# Side-chain swaps in a nanobody against a GAF domain protein

The starting design is a 122-residue nanobody that sets its three binding loops, CDR1 to CDR3, against a GAF domain-containing protein from Alphaproteobacteria.

Target: MFPVPYNDAQRLKSLESYKILDTPTEEAFDHLTRLARAEFGTPFTMLSLVDSTRQWCKSRQGFDAVETPRDMAFCSHTILSDEPLVILDATRDARFRCSPLVCHKPGIRFYAGAPLINREGLRLGSFCVMDTEACAGFPLEEVRELQDFAHFAMQLIEMRRPVEHMSLPTPEREHPAKGTFEPSLVFLTPKDRHWPH

Starting binder: QVQLQESGGGLVQPGGSLRLSCSASGSISRIYESGWYRQALGKQRELVANIGLFGMTNYIDSVKGRFTISRDNAKNMVYLQMNSLKPEDTAVYFCNAAQYSARAGGKEYDYWGQGTQVTVSS

Numbering is sequential along each chain, not by antibody convention. The binder's Phe54 sits in a hydrophobic pocket formed by target Phe44, Phe63, Leu101, Pro106, Ile108 and Met130. Binder Tyr32, Leu53 and Tyr100 cover a second patch, target Met72 and Pro100, while polar side chains meet target Asp71, His104 and Lys105.

All structures and binding changes are computed predictions, unconfirmed by measurement. Each step swaps binder residues in the template, the best design so far, and is compared with it.

## Swaps to Met102 and Ser108

This step puts methionine in place of Ala102, which grazes target Met1, and serine in place of Glu108, which hydrogen-bonds to target His104. Predicted affinity is much lower, and no reliable binding position emerges. Serine may be too short to reach the histidine, though either swap could be responsible.

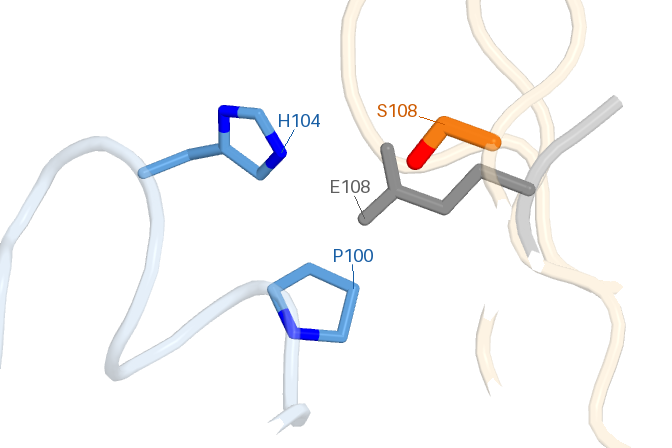
Serine (orange) in place of Glu108 (gray), with target Pro100 and His104 (blue). These views use one predicted model apiece and draw its polar contacts as dashes; the text counts only contacts that most of the models share.

## Swaps to Trp32, Tyr58 and Asn108

Tryptophan goes in place of Tyr32, tyrosine in place of Asn58 and asparagine in place of Glu108. Tyr32 and Glu108 hydrogen-bond to target His104, and Asn58 to target Lys105. The variant is far inferior by the score and cannot be placed confidently. Crowding or lost hydrogen bonds could explain this.

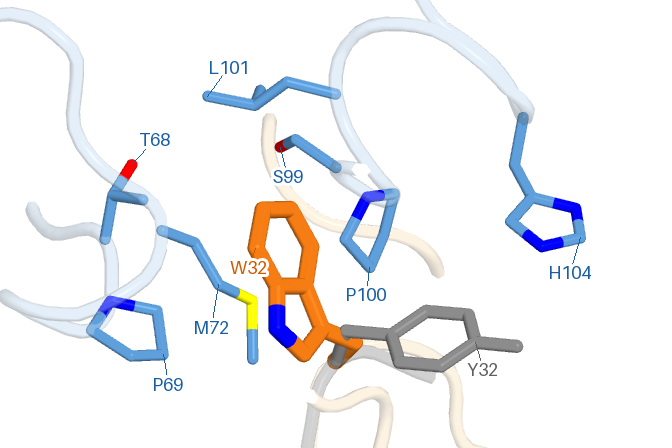
Tryptophan in place of Tyr32, overlaid on the template's pose near target Met72, Pro100 and His104.

## Swaps to Phe32, Gln56 and Met100

Phenylalanine stands in place of Tyr32, glutamine in place of Met56 and methionine in place of Tyr100. Both tyrosines contact target Met72 and Pro100; Met56 lies against target Phe44, Lys105 and Pro106. The step is predicted to impair binding. Phe32 keeps its packing without the hydrogen bond, but Gln56 retains only target Pro106 and Met100 only target Pro100, suggesting that reduced hydrophobic contact is the cost.

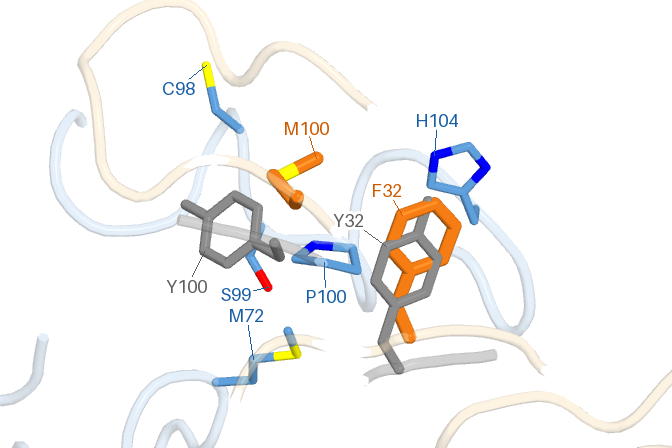
Phenylalanine in place of Tyr32 and methionine in place of Tyr100, beside target Met72 and Pro100.

## Swaps to Tyr31, Gly58 and Tyr105

The swaps are tyrosine in place of Ile31, glycine in place of Asn58 and tyrosine in place of Gly105. Ile31 brushes target Pro69 and Met72, Asn58 hydrogen-bonds to target Lys105, and Gly105 has no steady partner. The predicted effect is strongly negative, with no dependable structure to show why.

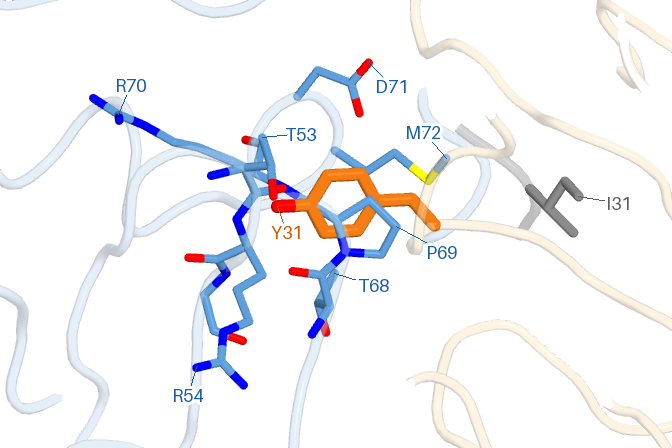
Tyrosine in place of Ile31, overlaid on the template's pose near target Pro69 and Met72.

## Swaps to Pro53 and Pro102

Proline goes in place of both Leu53, which contacts target Met72, Pro100 and Leu101, and Ala102, which skims target Met1. Predicted affinity is far lower and the docking uncertain. Proline restricts the backbone and may distort either loop.

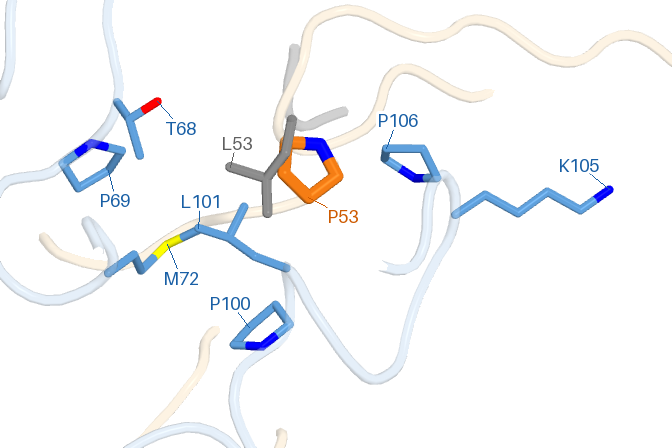
Proline in place of Leu53, near target Met72, Pro100 and Leu101.

## Swaps to Ile53, Ile57 and Leu100

This variant has isoleucine in place of both Leu53 and Thr57, and leucine in place of Tyr100. Leu53 and Tyr100 share target Met72 and Pro100; Thr57 makes no lasting contact. It is far inferior by the score, without a settled pose. The patch may need particular shapes as well as hydrophobicity.

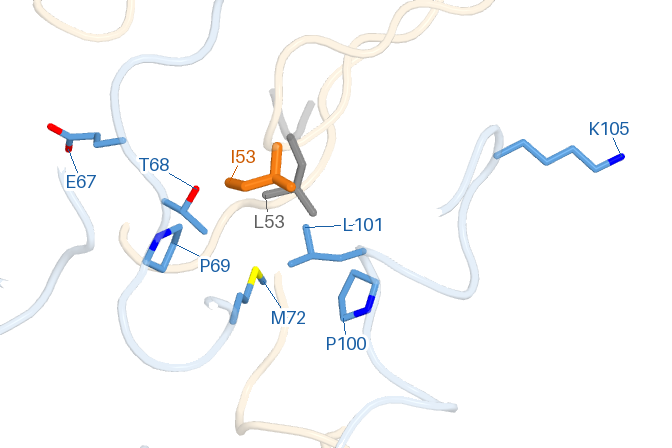
Isoleucine in place of Leu53, near target Met72, Pro100 and Leu101.

## Swaps to Tyr31, Trp54 and Phe100

Tyrosine goes in place of Ile31, at the edge of target Pro69; tryptophan in place of Phe54, in the pocket; and phenylalanine in place of Tyr100, on target Met72 and Pro100. Together they are predicted to impair binding greatly, and the pose is unresolved. Both variants carrying Tyr31 fare badly, which casts suspicion on it without isolating it.

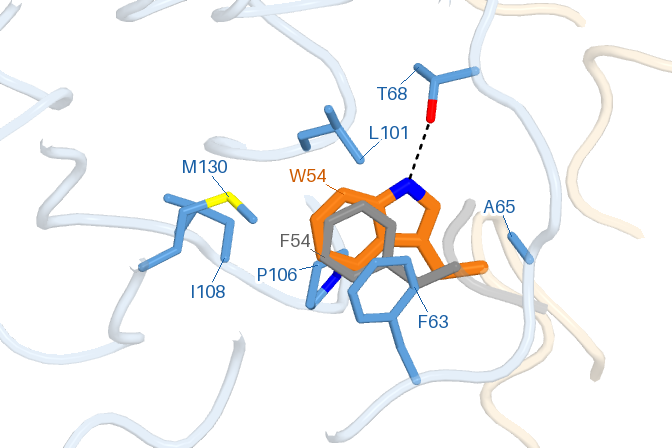
Tryptophan in place of Phe54, among target Phe63, Leu101 and Met130.

## Swaps to Phe32 and Trp100

This step puts phenylalanine in place of Tyr32 and tryptophan in place of Tyr100, both resting on target Met72 and Pro100. Predicted affinity is higher, and the variant becomes the template. Trp100 keeps those contacts, extends to target Asp71, Cys98 and Ser99, and hydrogen-bonds to the Cys98 backbone. Its broader ring and NH donor plausibly help, although Phe32, which retains its packing, may contribute.

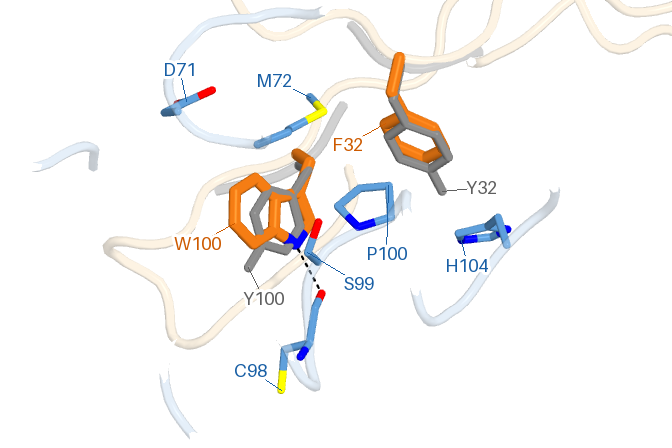
Tryptophan in place of Tyr100 and phenylalanine in place of Tyr32, with target Met72, Cys98 and Pro100.

## Swaps to Lys29, Lys30 and Ala55

Lysine goes in place of both Ser29 and Arg30, and alanine in place of Gly55. Arg30 forms a salt bridge with target Asp71; Ser29 and Gly55 graze target Pro69 and Ala65, respectively. Predicted affinity is about unchanged, so the template stays. Ala55 gains packing against target Asp64 and Ala65, perhaps offsetting the loss of the salt bridge and of Phe54's backbone hydrogen bond to target Asp64.

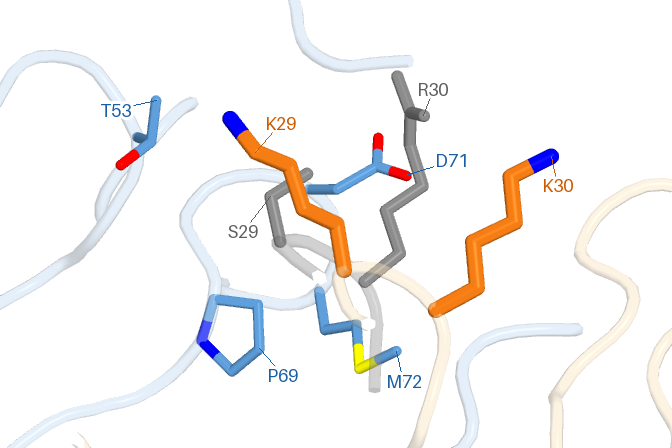
Lysine in place of Arg30 and Ser29, near target Thr53, Pro69 and Asp71.

## Swaps to Phe100 and Gly107

Phenylalanine stands in place of Trp100, which hydrogen-bonds to target Cys98, and glycine in place of Lys107, which lacks steady contacts. The predicted effect is roughly neutral, and neither is kept. Phe100 loses the bond but still covers target Met72, Cys98 and Pro100, while binder Ala102 settles onto target Met1. Aromatic packing may matter more than the bond.

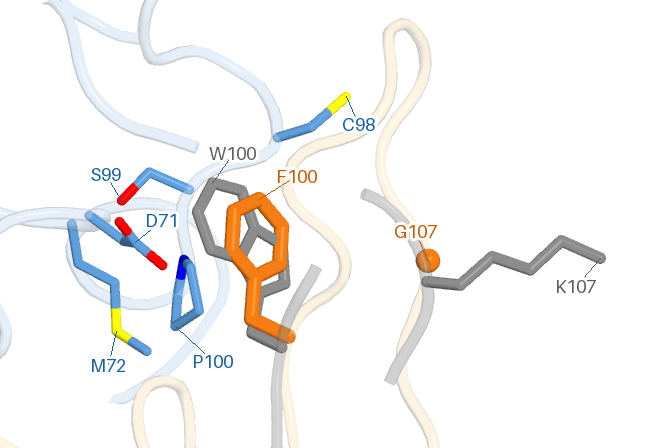
Phenylalanine in place of Trp100 and glycine in place of Lys107, with target Met72, Cys98 and Pro100.

## Swaps to Trp54, Asp58 and Ala103

Tryptophan goes in place of Phe54, in the pocket; aspartate in place of Asn58, now only brushing target Lys105; and alanine in place of Arg103, on target Met1. The variant is superior by the score and becomes the template. Trp54 adds target Met46, Ala65 and a hydrogen bond to Thr68, and Asp58 forms a salt bridge with target Lys105. A fuller pocket and paired charges probably outweigh the packing lost between position 103 and target Met1, and between Trp100 and target Cys98.

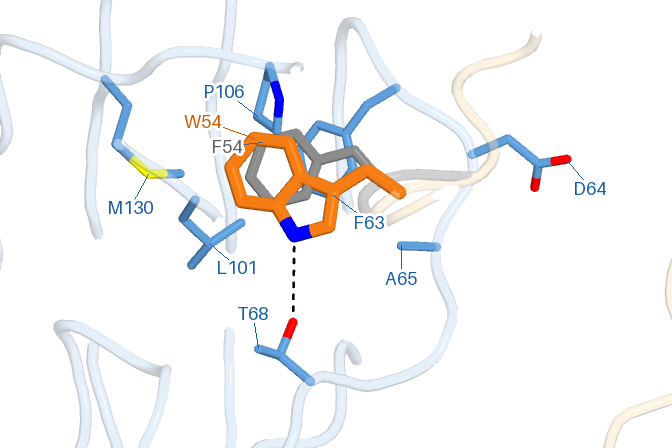
Tryptophan in place of Phe54, with target Phe63, Ala65 and Thr68.

## Swaps to Phe52, Phe54 and Leu100

This step puts phenylalanine in place of both Gly52, which has no steady contact, and the pocket's occupant Trp54, with leucine in place of Trp100, bonded to target Cys98. The predicted effect is negative. Phe52 reaches target Lys105, but Phe54 touches less of the pocket and Leu100 keeps only target Met72 and Pro100. Losing the tryptophans' breadth and side-chain hydrogen bonds is the likely cause.

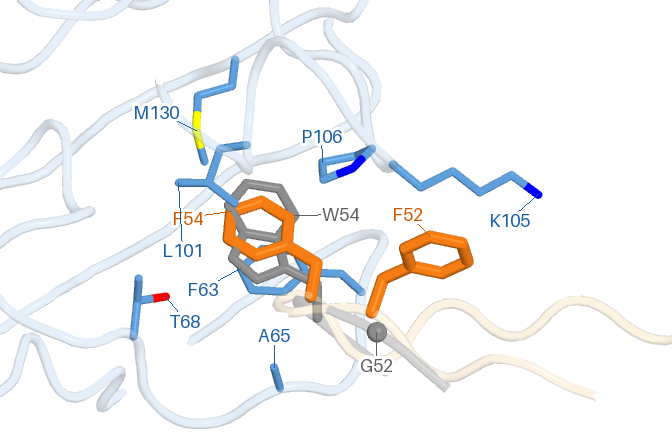
Phenylalanine in place of Trp54 and Gly52, near target Phe63, Leu101 and Lys105.

## Swaps to Gly30, Phe56 and Leu103

Glycine goes in place of Arg30, paired with target Asp71; phenylalanine in place of Met56, on target Phe44, Lys105 and Pro106; and leucine in place of Ala103, which has no stable partner. The step is predicted to improve binding and is carried forward. Phe56 adds target Phe63, Leu103 meets target Met1, and Trp100 regains packing against target Cys98. These gains appear to outweigh the lost salt bridge.

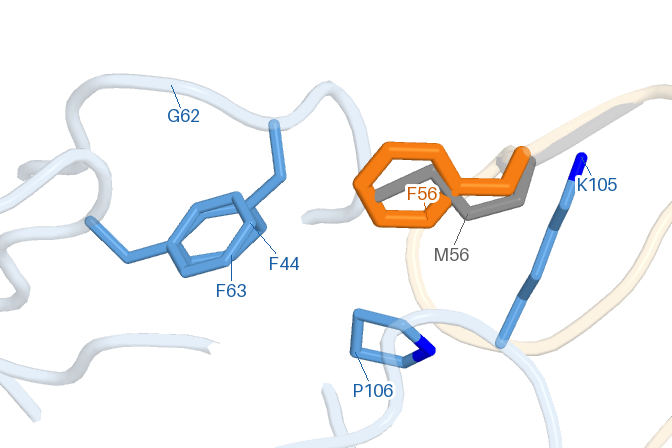
Phenylalanine in place of Met56, beside target Phe44, Phe63 and Pro106.

## Swaps to Ser32, Glu54 and Leu108

The swaps are serine in place of Phe32, on target Met72, Pro100 and His104; glutamate in place of Trp54, in the pocket; and leucine in place of Glu108, bonded to target His104. Predicted affinity is much lower, with no trustworthy pose. Burying a charge among hydrophobic residues is probably costly, though all three swaps alter established contacts.

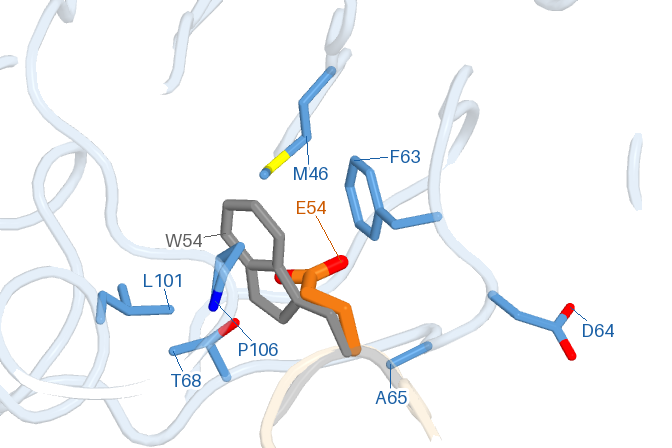
Glutamate in place of Trp54, overlaid on the template's pose near target Met46, Phe63 and Leu101.

## Swaps to Val56, Ser102 and Pro105

Valine goes in place of Phe56, at the pocket's rim; serine in place of Ala102, on target Met1; and proline in place of Gly105, which grazes target Cys98. The variant is comparable by the score, and the template stands. Val56 keeps only target Lys105, against which Asp58 no longer packs. In possible compensation, Ser102 hydrogen-bonds to target Met1 and Asp71, and Pro105 rests on target Cys98.

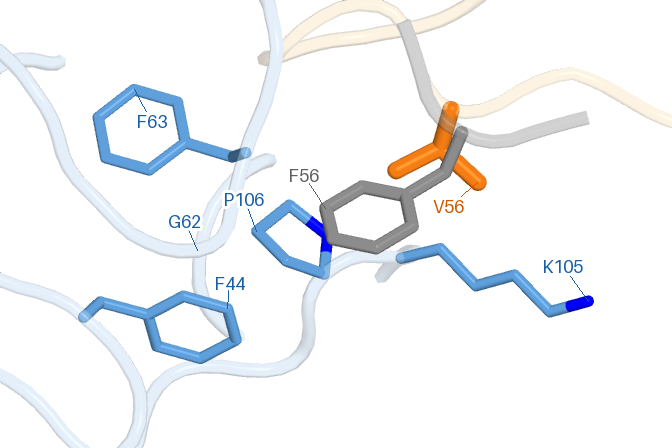
Valine in place of Phe56, near target Phe44, Phe63 and Lys105.

## The final design and what the target favors

The best design carries Gly30, Phe32, Trp54, Phe56, Asp58, Trp100 and Leu103. Its predicted affinity is far higher than the starting design's, and its interface is modelled with moderate confidence.

Final binder: QVQLQESGGGLVQPGGSLRLSCSASGSISGIFESGWYRQALGKQRELVANIGLWGFTDYIDSVKGRFTISRDNAKNMVYLQMNSLKPEDTAVYFCNAAQWSALAGGKEYDYWGQGTQVTVSS

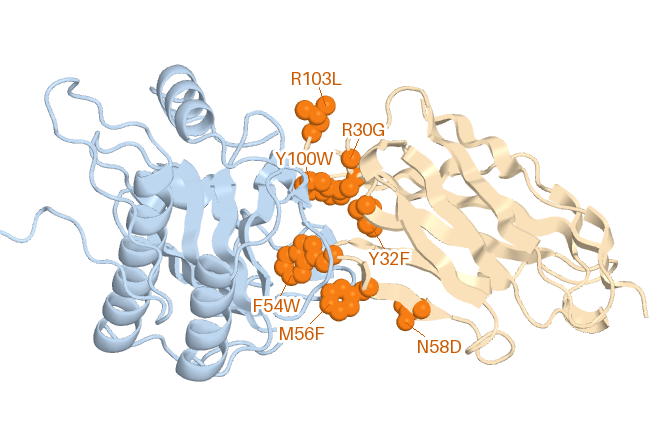
The final complex, with the target pale blue, the binder pale orange and changed side chains as orange spheres.

The predictions favor broad aromatic side chains on two hydrophobic areas, though no swap is tested alone. Binder Trp54 fills the pocket, with Phe56 at its rim, while Phe32, Leu53 and Trp100 cover target Met72 and Pro100; phenylalanine also appears acceptable at binder position 100. Around this core, they favor Asp58 opposite target Lys105, Glu108 opposite target His104 and a nonpolar contact with target Met1. The salt bridge to target Asp71 seems dispensable.

They disfavor combinations that put charge in the pocket, replace binder Leu53 with proline or isoleucine, remove Glu108, introduce Tyr31 or take the aromatic ring from position 100.